# Tuning a minibinder against a macadamia MATH domain protein

A tryptophan on a beta strand offers a binder two things: a broad aromatic face to lean against and, if the strand's edge is free, a stretch of backbone to hydrogen-bond with. One such residue sat at the heart of the site on this target, the MATH domain and coiled-coil domain-containing protein At3g58410-like from Macadamia integrifolia.

Target sequence: MTAGAISCNHIWKIEKFSELVKEFHSSEVFTAGDHKWRVNIWPKGNREEKGKSLSLFLELNDLTTLLPGRGVYVEAQLRVVDQVNGKHVERKFTVWFNDSIKTWGWGNFLSLNSLINQSKGYLVKDVCIIEAHLQLIGAIEKLGQKLE

Starting minibinder, 93 residues: SRKERLKREMERLLRELKGVPFVRQLGEGLVDGAMPDSVVEPLLKMVKEELKAEKSPKTKAIGRQLIEVAAEFVDDPEKAKAFERVLKEVAAQ

Folding the sequences together gives this model.
Amino acid sequence: MTAGAISCNHIWKIEKFSELVKEFHSSEVFTAGDHKWRVNIWPKGNREEKGKSLSLFLELNDLTTLLPGRGVYVEAQLRVVDQVNGKHVERKFTVWFNDSIKTWGWGNFLSLNSLINQSKGYLVKDVCIIEAHLQLIGAIEKLGQKLE
Amino acid sequence: SRKERLKREMERLLRELKGVPFVRQLGEGLVDGAMPDSVVEPLLKMVKEELKAEKSPKTKAIGRQLIEVAAEFVDDPEKAKAFERVLKEVAAQ
């Protein structure tokens, strides 16, 4: 199943984290396989998590619409790095992304109380480090083909 | 709470589930709170087709049960109606 898998590690270092004033922010676009990706962060929470949690989502950010029936099967891990103790906050998913399912992640990724707790190491000198680890484990490149 | 009970039931069903990745993706997305509203309808369409094609009666039954619990778990009446529609279409086969 994993033969020929494509792996990518993307690191997003967010400096002056407390100065982020927009509701959400996006990483630089990065490439994994033949696709473009980015990570979206809501520093103070998305939707029902507003004021409660940092929200974090992976987005398939191809500039052109994929043809119907095309998609990519991805095992992904999103991480907020513990820069002091190495006890990172990590969450994994295995998800089909396609032209209709372009984003996946957690509204409740990390509580704001934990984020601002200086002993936990998620903010050091106002820097937050996000990592995205992607493993592309399957693709549908022709209409009607299924991958296991 | 009722919502926590439904969440635990979905987790139990997910542990028994085999071989239906879209049904699994739906269930895990709801349990984890990882699924944005914009992907619900497209994912349900894929779940419907996956269950209609599923040959294992046990897997089909677990998948249907997961959707039944999910319909009660979501607070949005339009989402609940969409889940119930999938159940009816799978049963009509």

Nothing here was measured; every structure and outcome was computed.

That tryptophan was the target's W104, with W96 and W106 nearby. The binder met them with its second and third helices and the loop between. Each variant was made from the best design so far, called the template, and all replacements were in the binder.

## F22L+G29P+A34S

F22 rested on target W96, G29 grazed W104, and A34 lay along W104 to W106, sharing a backbone hydrogen bond with G105. In terms of predicted binding, this variant was a large step backward from the template. It could not be placed reliably on the target. Proline is a plausible culprit, since it lacks the amide hydrogen needed within a helix.

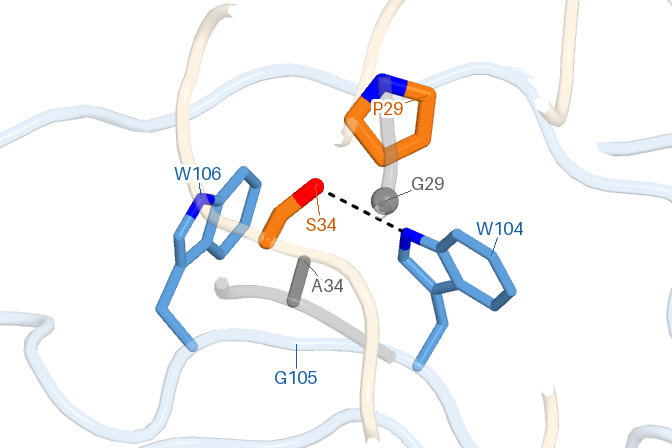
A34S and G29P beside target W104, G105 and W106, with old side chains in gray, new ones in orange and target residues in blue. Only one of the repeated predictions is pictured each time, with dashes for its possible hydrogen bonds; the discussion ignores those that don't recur across predictions.

## P21I+S38N+P42Q

P21 brushed target Y73, S38 skimmed S100 and T103, and P42 sat against S100. Set against the template, the variant was predicted to be far worse. No dependable complex emerged, so contacts could not explain the loss, though removing two prolines may have loosened the local backbone.

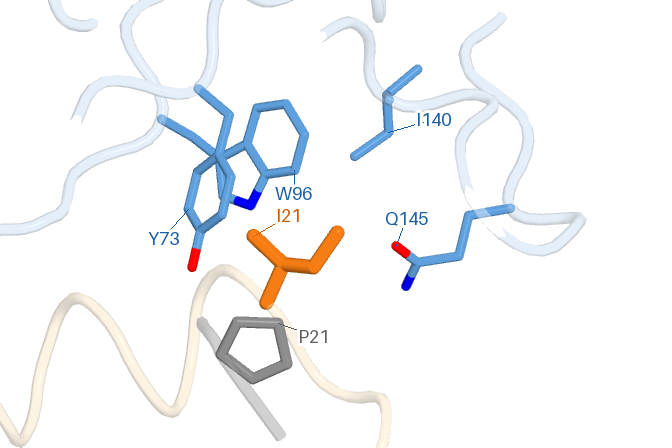
P21I with target Y73, W96, I140 and Q145.

## F22Y+A34Q+M46D

F22 touched target W96, A34 the W104 to W106 stretch, and M46 the side chain of I101. The prediction for this trio: essentially no change in binding, so the template stayed.

Y22 kept the contact with target W96 and added a hydrogen bond to N98. Q34 retained the backbone bond to target G105 and hydrogen-bonded to W104, while D46 traded I101 for a bond to N98. The new polar bonds may only have repaid the cost of shedding water and losing hydrophobic contact.

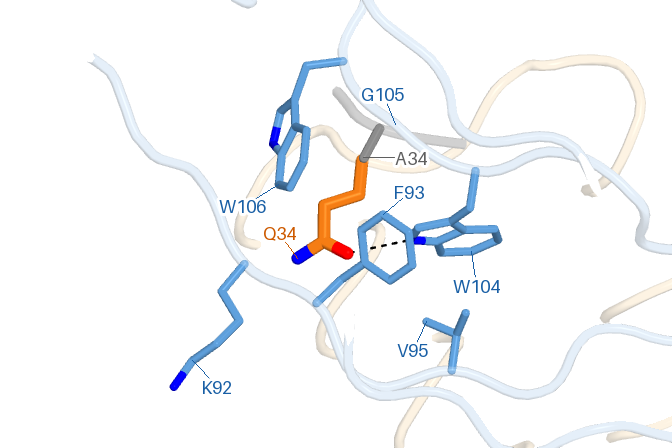
A34Q among target F93, V95, W104, G105 and W106.

## G29S+D32M+S38P

D32 leaned on target W106, while G29 only just reached W104, and S38 grazed S100 and T103. Looking at these replacements, the computed verdict was strongly unfavorable. The binding geometry was uncertain. Position 29 may have little room for any side chain, but the other two changes could equally be responsible.

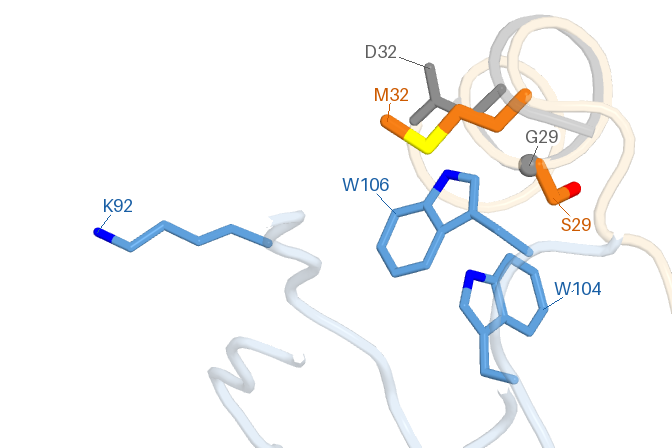
D32M and G29S laid onto the earlier pose, near target K92, W104 and W106.

## D32P+A34F+L43I

D32 contacted target W106, A34 followed W104 to W106, and L43 bridged I101 and W104. There was reason to expect that this set made binding much weaker. The model found no convincing placement. Proline may have distorted the end of helix 2, and beta-branched isoleucine generally suits a helix less well than leucine.

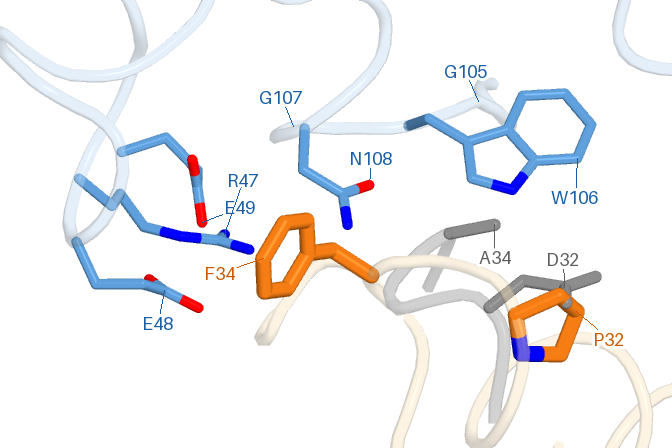
A34F and D32P with target R47, E48, G105, W106 and N108.

## P36S+V39M+P42S

P36 nestled against target F57 and T103, V39 against I101 and W104, and P42 against S100. With these replacements applied, contact with the target was expected to weaken. The variant had no trustworthy pose. Exchanging two rigid prolines for serines probably made the loop and the start of helix 3 more costly to hold in place.

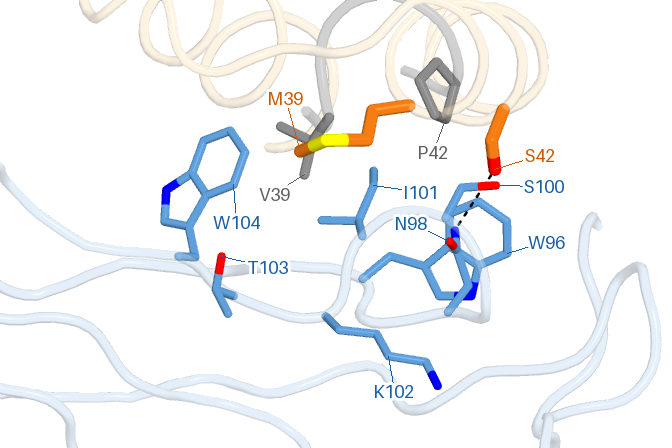
V39M and P42S near target S100, I101, T103 and W104.

## V20G+P21I+E54A

P21 made only glancing contact with target Y73, and neither V20 nor E54 touched the target consistently. For predicted binding, this was an improvement over the template, and all three replacements were carried forward.

I21 now lay against target Q145, while G20 and A54 made no lasting contacts. Isoleucine may have supplied useful surface, with glycine letting the approach to helix 2 adjust. P21I had also appeared in a much poorer variant, so its companions evidently mattered.

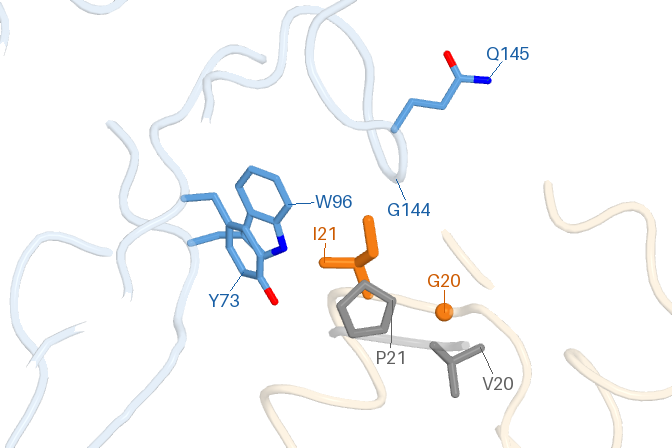
P21I and V20G beside target Y73, W96, G144 and Q145.

## G33H+A34R+D37E

G33 skimmed target G105 and W106, A34 touched both flanking tryptophans and bonded to the G105 backbone, and D37 formed a salt bridge with R47. Compared with the new template, the prediction came out far worse. No reliable arrangement was found. Glycine can adopt backbone angles that histidine resists, so the turn out of helix 2 may have suffered.

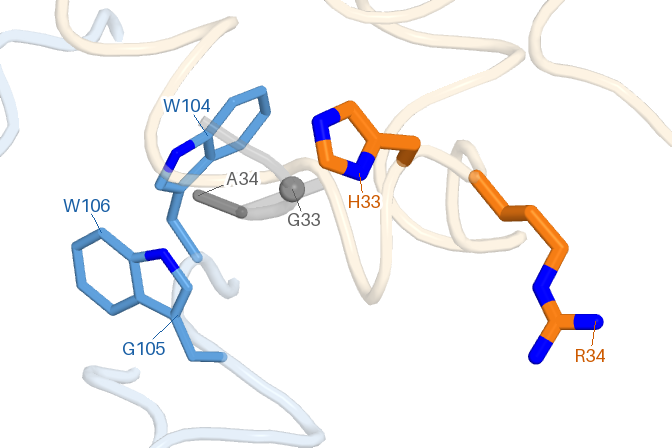
A34R and G33H overlaid on the earlier pose, with target W104, G105 and W106.

## Q25N+E28D+E49A

Q25 pressed against target V95, W96 and W104 and hydrogen-bonded to the W96 backbone. E28 grazed target T94, and the binder's E49 had no steady partner. The forecast: a much worse binder. Its position was unresolved, but asparagine is one carbon shorter than glutamine and may have fallen short of the target backbone.

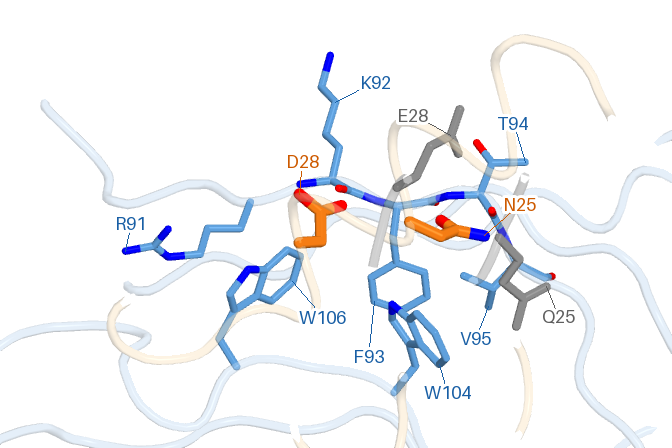
Q25N and E28D laid onto the earlier pose, beside target T94, V95, W104 and W106.

## I21L+L43F+E50K

I21 touched target Q145, L43 sat on I101 and W104, and E50 made no persistent contact. Here the predicted binding verdict was heavily unfavorable. There was no credible complex to inspect. A rigid phenyl ring may not have fitted the space that leucine filled at position 43.

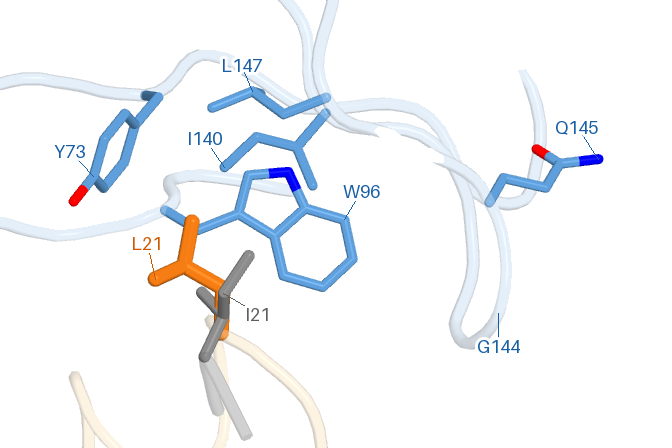
I21L with target Y73, W96, Q145 and L147.

## M35A+V39N+A92S

M35 and V39 both leaned on target W104, with V39 also reaching I101; the binder's A92 had no regular contact. There was reason to expect that these replacements made binding much stronger, and the variant became the template.

The binder shifted. A35 took over from A34 as the backbone partner of target G105, and N39 merely brushed R47. D37 gave up its salt bridge with target R47 but gained contact with W42 and a backbone hydrogen bond to N46. F22 now reached target I101, while P36 left T103.

Trimming hydrophobic side chains may have let the loop settle more snugly along the strand, although no variant separated the contributions of the three replacements.

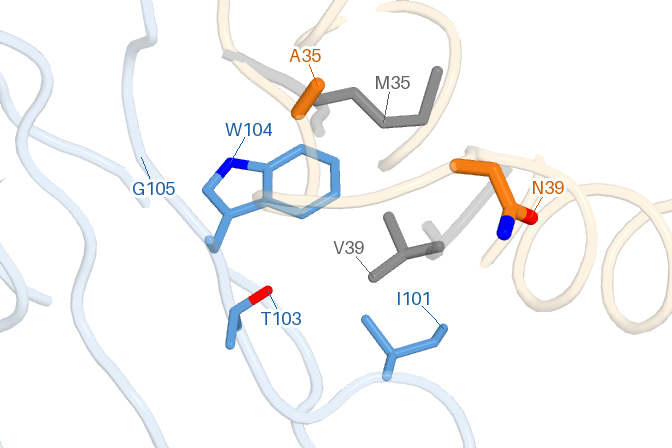
M35A and V39N beside target I101, T103, W104 and G105.

## F22L+A34L+A35G

F22 spanned target W96, I101 and L143, A34 touched W104 and W106, and A35 held the bond to G105. Once these replacements were made, the predicted hold on the target weakened sharply.

The pose moved. L22 no longer reached target I101, and D32 lost its backbone hydrogen bond to W106. G35 kept the bond to target G105, while L34 added F93 and G105, I21 picked up Y73, and M46 met W96. These gains apparently could not make up for a poorer fit.

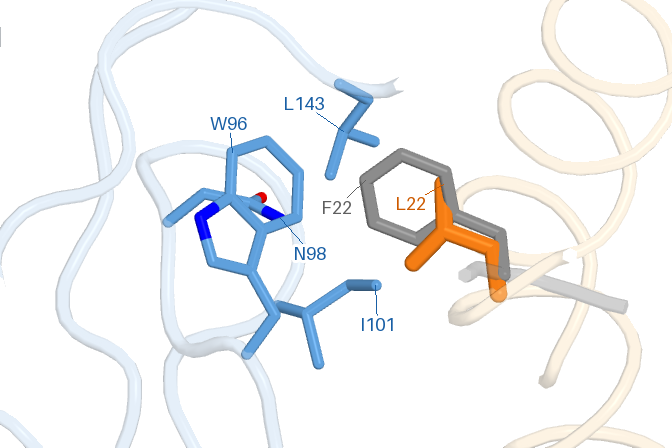
F22L among target W96, N98, I101 and L143.

## G29P+D37E+K79R

D37 fitted against target W42, F57 and T103, hydrogen-bonding to N46 and T103. G29 lightly touched target W104, as K79 did E48. In binding terms, the model put this variant a long way behind the template. It gave no firm pose. Proline again threatened helix 2, and glutamate's extra carbon may have upset the close fit at position 37.

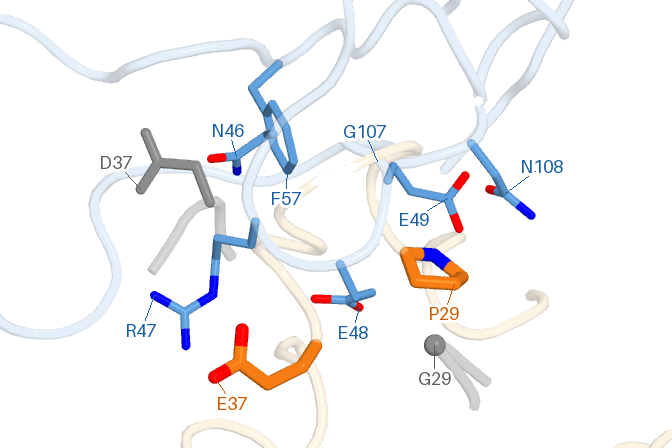
D37E and G29P superimposed on the earlier pose, with target N46, R47, E48 and F57.

## I21T+F22M+L43F

I21 and F22 shared target W96, F22 also met I101 and L143, and L43 covered I101 and W104. Variant versus template, the computed result was far worse. Placement was again uncertain. Both helices had their hydrophobic contacts altered at once, and a second loss involving L43F suggested, without proving, that the ring fitted poorly.

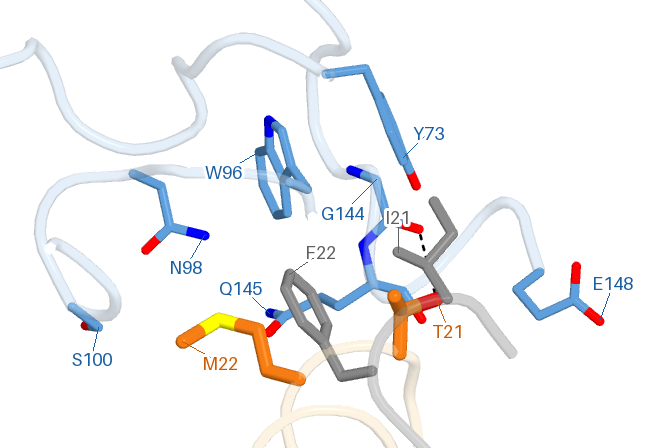
F22M and I21T near target Y73, W96, N98 and Q145.

## F22H+D32N+A35L

F22 occupied the target's W96, I101 and L143 patch, while D32 and A35 made backbone hydrogen bonds to W106 and G105, respectively. The expectation for this set: a far poorer binder. No clear binding mode emerged. Histidine may be too polar for that patch, and leucine restored bulk where the template had only a methyl group.

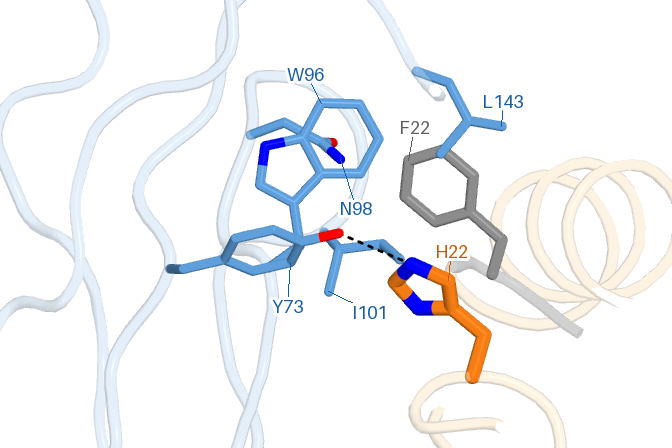
F22H with target W96, N98, I101 and L143.

## F22M+A35V+D37P

F22 lay on target W96, I101 and L143, A35 paired with G105, and D37 engaged W42, N46, F57 and T103. For this combination, the modelled verdict was deeply unfavorable.

In a shifted pose, M22 kept only target W96, V35 touched W104 without the G105 bond, and P37 contacted just R47. Elsewhere, I21, D32 and P36 gained contact with target Y73, W106 and F57, respectively. Losing the loop's hydrogen bonds probably outweighed that extra packing.

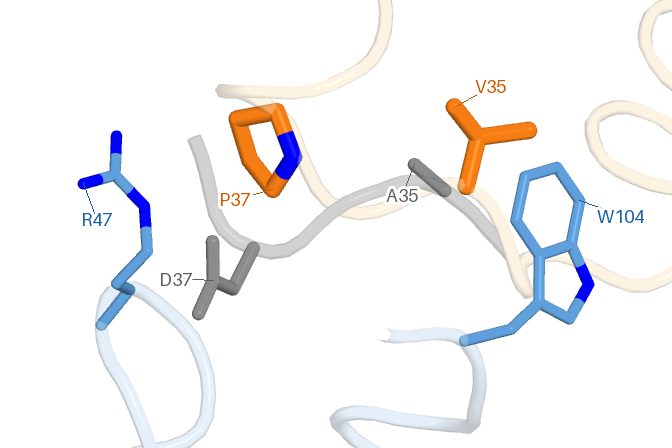
D37P and A35V beside target R47 and W104, with the old binder laid onto the new pose.

## A34I+A35Y+L43Y

A34 sat against target W104 and W106, A35 bonded to G105, and L43 rested on I101 and W104. There were grounds to expect much weaker binding from these replacements. The complex could not be modelled with confidence. Three larger side chains around the same tryptophan may have held the loop away from the strand.

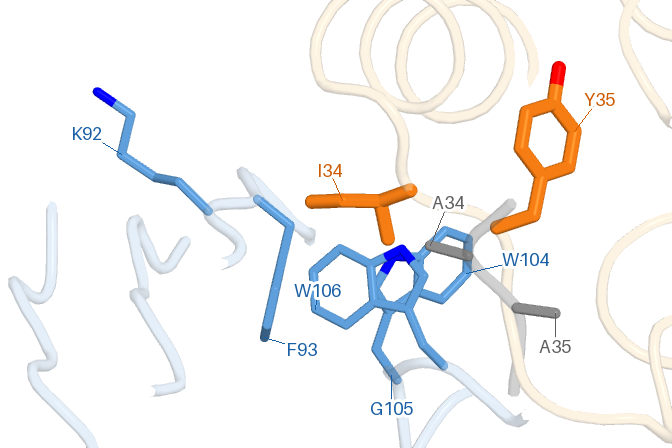
A34I and A35Y with target F93, W104, G105 and W106.

## The final design

The best design combined V20G+P21I+E54A with M35A+V39N+A92S. It was predicted to bind far better than the starting design, and its interface was modelled with confidence.

Final sequence: SRKERLKREMERLLRELKGGIFVRQLGEGLVDGAAPDSNVEPLLKMVKEELKAAKSPKTKAIGRQLIEVAAEFVDDPEKAKAFERVLKEVASQ

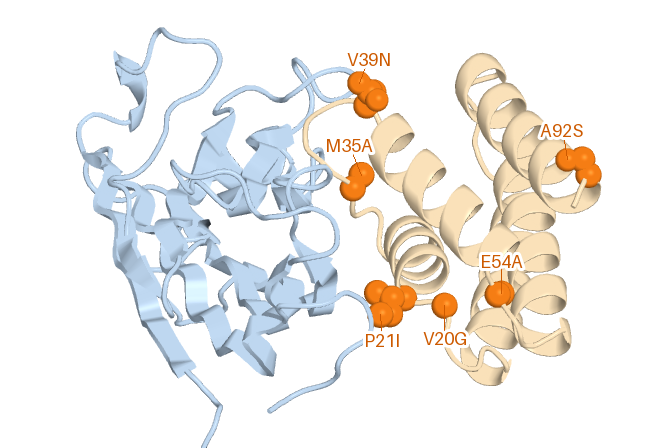
The whole final complex, with the target in pale blue, the binder in pale orange and side chains that differ from the start as orange spheres.

## What this target wants from a binder

On the binder's helices, the predictions favor well-fitted hydrophobic side chains: I21 on target W96, F22 across W96, I101 and L143, L43 on I101 and W104, and M46 on I101. Position 22 seems to prefer a six-membered aromatic ring, since tyrosine appeared in a neutral variant, whereas leucine, methionine and histidine appeared only in poorer ones. Glutamine at binder position 25 supplies the reach to bond with the target's W96 backbone.

Around the loop, they favor a close approach and backbone hydrogen bonds. D32 bonded to target W106, and small alanines at binder positions 34 and 35 lay along W104 to W106. A compact aspartate at position 37 fitted among target W42, N46, F57 and T103.

The predictions argue against proline at binder positions 29 and 32, bulk at 35, large hydrophobic groups at 34, rings at 43, a shorter side chain at 25, and removing P36 or P42. Because the replacements always came in threes, each of these preferences remains an inference.